# A nanobody against the 10 kDa chaperonin of Carnobacteriaceae

The target was the 10 kDa chaperonin from Carnobacteriaceae, possibly a single domain of it.

Target sequence: MLKPLSNRVVLQFEKEEEKKVGSFLLPNSAKPAENMAKVVAVAKDVEDVKVGDMVVFEAFASEKVAHNGEEYIVVKVENLVAIVD

Starting nanobody, numbered sequentially along the chain: QVQLVESGGGLVQAGGSLRLSCGASGTGFSVLIMGWYRQASGKQRELVASIIISGRARYADSVKGRFTISRDNAKNTVYLQMNSLKPEDTAVYYCKAQILMGRPLWEYWGQGTQVTVSS

All structures and outcomes here were computed, with the effect of each replacement inferred from a predicted complex and never measured.

## The binder's three CDR loops

It would seem that R58Y, in CDR2, left predicted affinity where it was. The starting nanobody had no reliable placement on the target, so the contacts of its Arg58 were unknown. The new tyrosine rested against target Phe60, a reasonable aromatic pairing, but the starting sequence remained the reference.

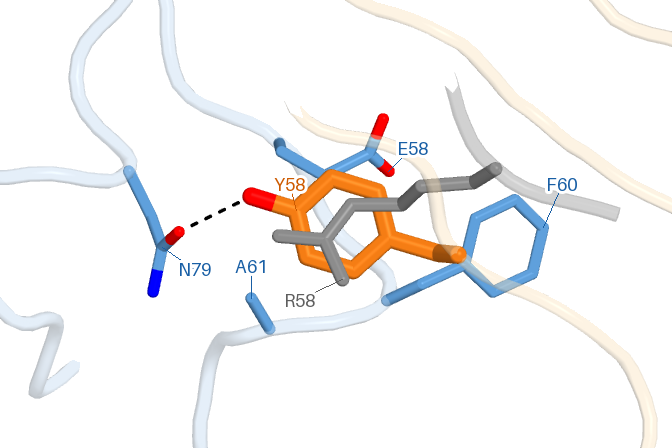
R58Y near target Glu58, Phe60, Ala61 and Asn79, with the old side chain gray, the new one orange and target residues blue. Dashes in these pictures mark polar contacts in a single prediction; the text follows the consensus of the predictions, so the two can differ.

Versus the reference, the CDR3 variant Y108S was predicted to bind about equally well. The serine only grazed target Ala30. Losing a large ring at no apparent cost suggested that the tyrosine had contributed little, and the reference stood.

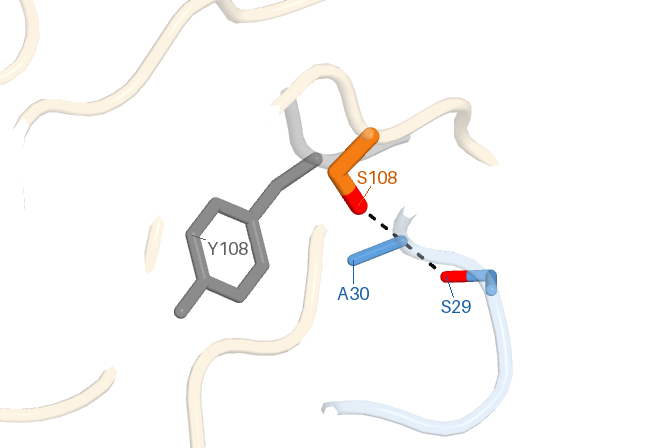
Y108S beside target Ser29 and Ala30.

Under S50G+I52V+E107D, predicted affinity moved downward. Two CDR2 side chains and one in CDR3 all became smaller, but the model could not place this design convincingly either. The loss could not be assigned to any one replacement, and all three were dropped.

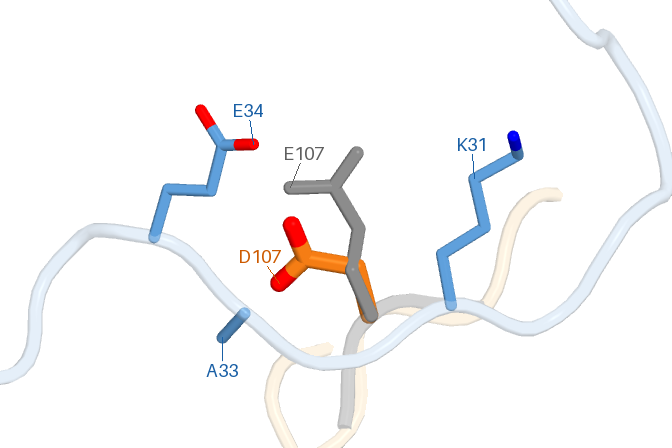
E107D with target Lys31, Ala33 and Glu34.

In this binder, I53V did not alter predicted binding. It trimmed one carbon from a CDR2 side chain while preserving its branched, hydrophobic character. The binding mode stayed unresolved, and Ile53 was retained.

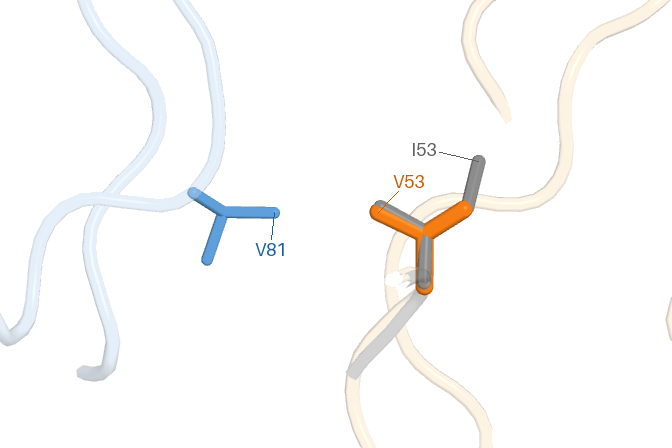
I53V near target Val81.

It appeared that L105Q lowered predicted affinity. A hydrophobic CDR3 side chain became a polar amide, which is costly to bury without hydrogen-bond partners. That was a possible cause, though no trustworthy contacts were available to confirm it. Leu105 stayed.

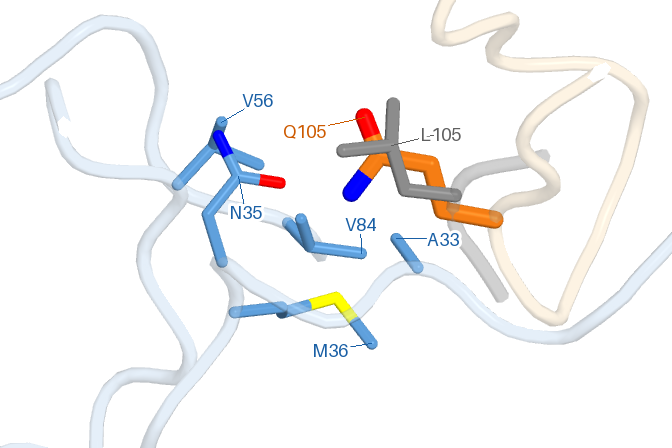
L105Q among target Ala33, Asn35, Met36, Val56 and Val84.

Against the reference, I33Y+R58Y+R103N, with one replacement in each CDR, was predicted to be the weaker binder and was set aside. Its position on the target was uncertain. Since R58Y alone had been neutral, suspicion fell on the other two replacements or on the combination.

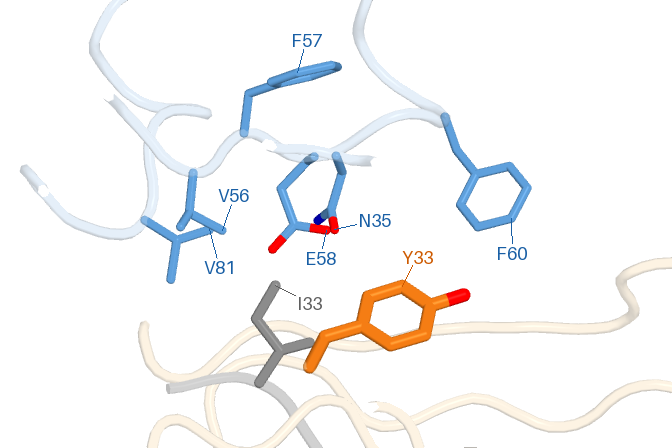
I33Y with target Asn35, Val56, Phe57, Glu58, Phe60 and Val81.

With L32I, in CDR1, computed affinity did not move. The exchange kept size and hydrophobicity and only shifted the branch point. No dependable binding mode emerged, and the reference kept Leu32.

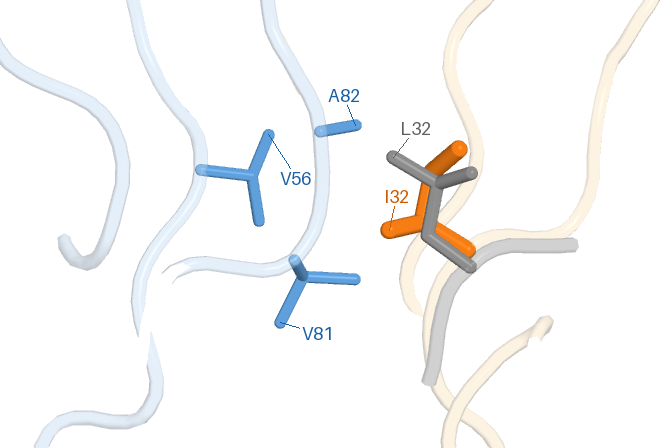
L32I near target Val56, Val81 and Ala82.

The CDR3 replacement R103W made no real difference to predicted binding. The tryptophan lay against target Met36 and Met54, whose flexible, nonpolar side chains are natural partners for an indole. Plausible as that packing looked, it brought no gain, and Arg103 remained.

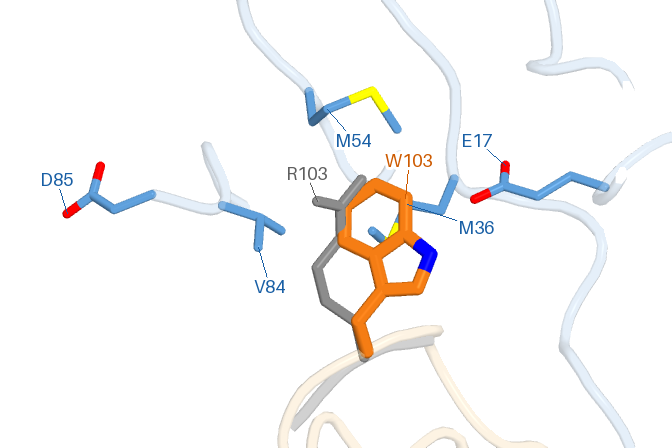
R103W with target Glu17, Met36, Met54, Val84 and Asp85.

## Binder position 58 and CDR3

R58I seemed to leave predicted affinity unchanged and was not adopted. Unlike tyrosine, isoleucine gave no well-defined complex. Both results nevertheless suggested that the positive charge at this CDR2 position was dispensable.

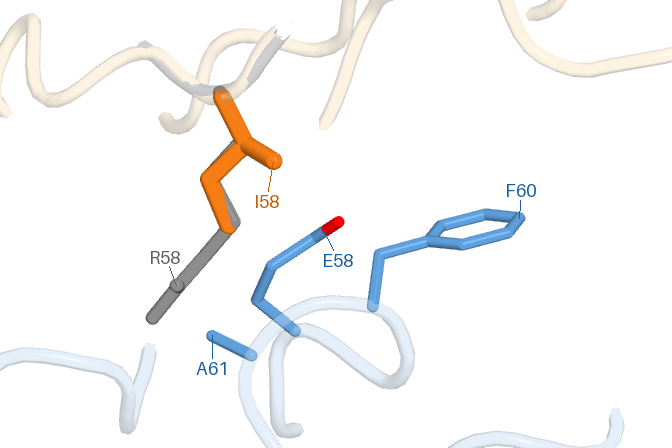
R58I near target Glu58, Phe60 and Ala61, with the old binder laid onto the new pose.

Compared with the reference, E107I was predicted to be an equally good binder. Exchanging a CDR3 carboxylate for a hydrocarbon is a substantial chemical change, but the docking remained too uncertain to explain the indifference. Glu107 was kept.

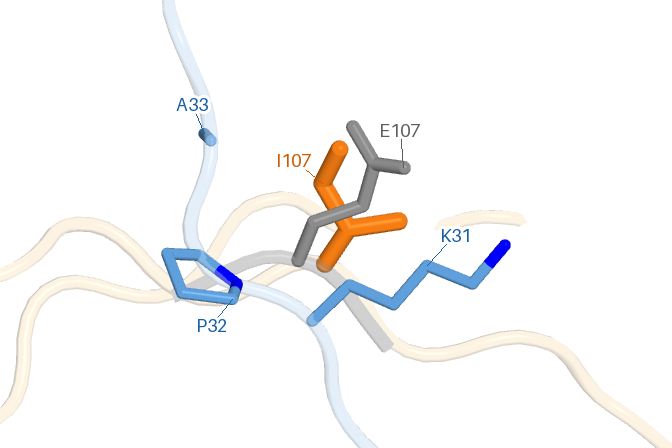
E107I beside target Lys31, Pro32 and Ala33.

Under R58G, modelled affinity fell, again without a credible placement, and the design was discarded. Arginine, tyrosine and isoleucine had been interchangeable here, so the position probably needed some side-chain bulk. Alternatively, glycine may have made the backbone too flexible.

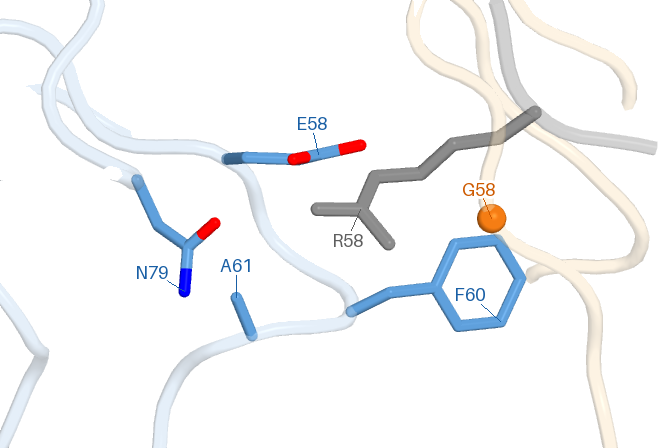
R58G with target Glu58, Phe60, Ala61 and Asn79.

In this binder, R58H+Q98E+M101E boosted predicted binding, and the design became the reference. Where the placement had been unresolved, His58 now leaned on target Phe60, and Glu98 in CDR3 formed a hydrogen bond with target Asn35. Glu101 had no consistent partner. An imidazole can pack against a phenyl ring, and a carboxylate readily accepts a hydrogen bond from an amide. None of the three was tested alone, however, so the credit belonged to the set.

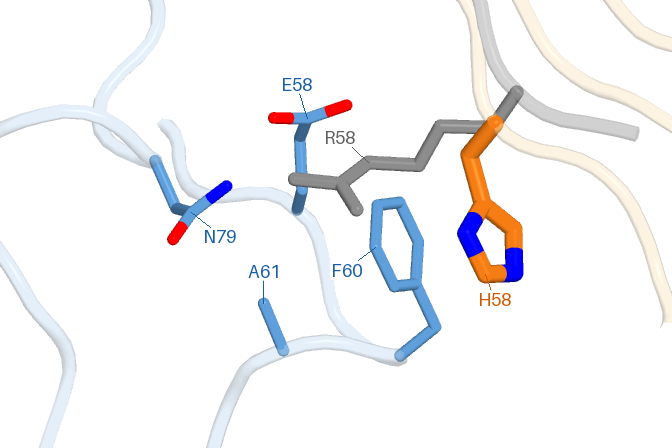
R58H near target Glu58, Phe60, Ala61 and Asn79.

## CDR3 and the target loop around Ala30

It would seem that W106Q left predicted affinity below that of the new reference. Trp106 had lain against target Lys31 and Pro32, whereas the glutamine contacted Ala30 instead. A broad indole suits a proline ring and the aliphatic stem of a lysine, and the narrower, polar glutamine presumably could not replace that surface. The tryptophan stayed.

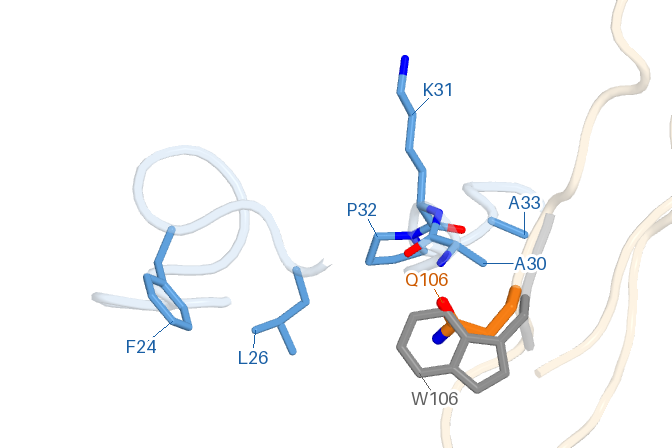
W106Q with target Phe24, Leu26, Ala30, Lys31, Pro32 and Ala33.

Versus the reference, Y108M was predicted to be the stronger binder, and it was carried forward. Tyr108 had contacted target Ala30, and methionine kept that contact while also reaching Pro27. Elsewhere, binder Val2 gained a backbone-to-backbone hydrogen bond with target Leu25 and settled against Leu26, while binder Glu101 found a hydrogen bond to target Ser23.

A flexible, nonpolar side chain may have let this loop fit more closely against the nanobody. Simply removing the ring had not helped in Y108S, although that design was made on the starting sequence.

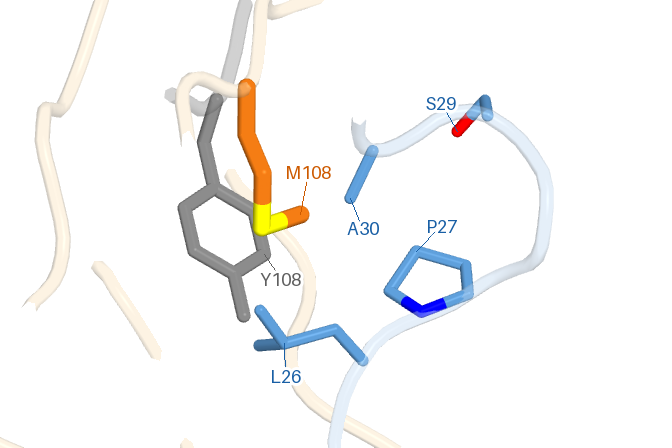
Y108M beside target Leu26, Pro27, Ser29 and Ala30.

Under P104S, predicted affinity rose, making this design the reference. Pro104 had only brushed target Val21 and Met36, and the serine made no persistent contact. The new interactions came from neighboring binder Arg103, which now lay against target Val84 and hydrogen-bonded to the backbone of Asp85. The benefit was probably indirect, with release of the proline's backbone constraint letting CDR3 present the arginine to the target's C-terminal end.

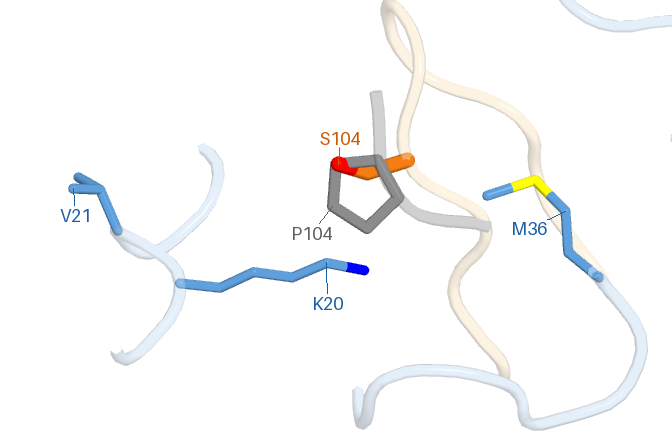
P104S near target Lys20, Val21 and Met36.

## CDR2 and the target surface around Glu58

In this background, I52T did not alter predicted binding. Threonine, which branches at the same carbon as isoleucine, kept the contacts with target Glu58 and Val81. Nearby, binder Arg56 gave up a hydrogen bond to the backbone of target Glu78 in exchange for packing and a salt bridge with that residue. The changes may have offset each other, and Ile52 was retained.

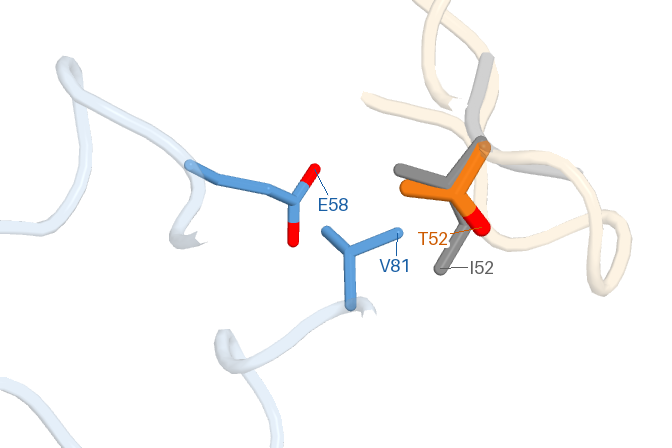
I52T with target Glu58 and Val81.

A57T appeared to leave computed affinity where it was. Neither alanine nor threonine engaged the target consistently, so the added methyl and hydroxyl groups had no evident partner there. The reference was unchanged.

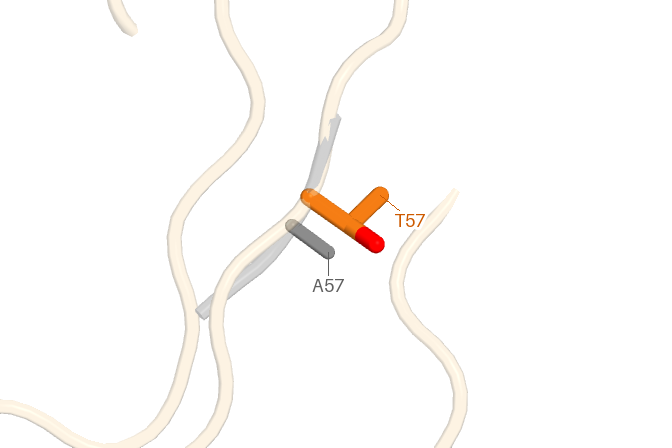
A57T, with no target residue close enough to be drawn.

Relative to the reference, S54G was predicted to bind about as well and was not adopted. Neither residue maintained contact with the target, which probably explained why the serine hydroxyl could be spared.

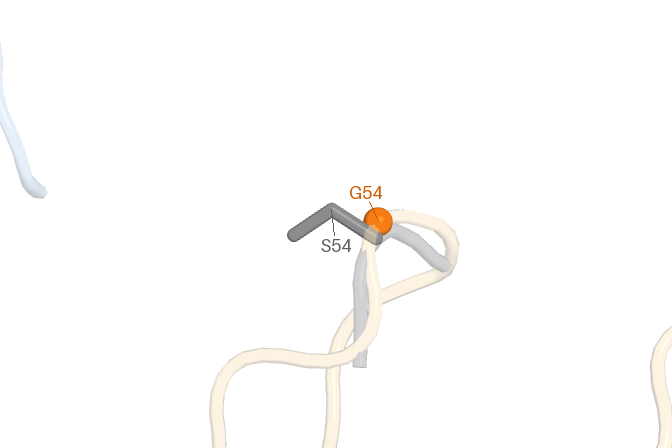
S54G, with no target residue near enough to appear.

## The assembled interface

The best design overall carried R58H+Q98E+M101E+P104S+Y108M. It was predicted to bind far better than the starting nanobody, although its modelled interface was only moderately confident.

Best sequence: QVQLVESGGGLVQAGGSLRLSCGASGTGFSVLIMGWYRQASGKQRELVASIIISGRAHYADSVKGRFTISRDNAKNTVYLQMNSLKPEDTAVYYCKAEILEGRSLWEMWGQGTQVTVSS

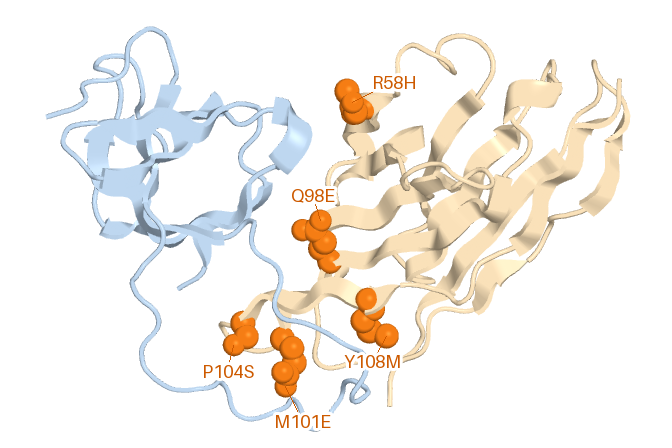
The whole final complex, with the target pale blue, the binder pale orange and side chains that differ from the start as orange spheres.

## What this target wants from a binder

The predictions favored a binder that embraced the target loop from Ser23 to Ala33. A large aromatic at binder position 106 covered target Leu26, Ala30, Lys31 and Pro32, while a flexible hydrophobe at 108 met Pro27 and Ala30. Binder Val2, Leu105 and Glu107 made backbone hydrogen bonds with target Leu25, Ala33 and Lys31, respectively. Such bonds need no particular side chain, which may explain the earlier tolerance of isoleucine at 107.

The target's strands called for nonpolar partners. Binder Leu105 sat against target Met36 and Val56, offering a likely explanation, in hindsight, for the cost of glutamine there. Binder Leu32 also met Val56, Ile33 and Ile52 met Val81, and Leu100 met Val84. On target Phe60, the favored arrangement was binder Leu47 together with His58, the latter selected only alongside the two new glutamates.

Those glutamates, at 98 and 101, supplied hydrogen bonds to target Asn35 and Ser23. Binder Arg56 formed a salt bridge with target Glu58, and Arg103 reached target Val84 and Asp85 once serine had replaced proline at 104.

The predictions argued against glutamine at binder positions 105 and 106, glycine at 58 and proline at 104, as well as the combinations S50G+I52V+E107D and I33Y+R58Y+R103N. Small replacements at 54 and 57, which had no lasting contact with the target, offered no predicted gain.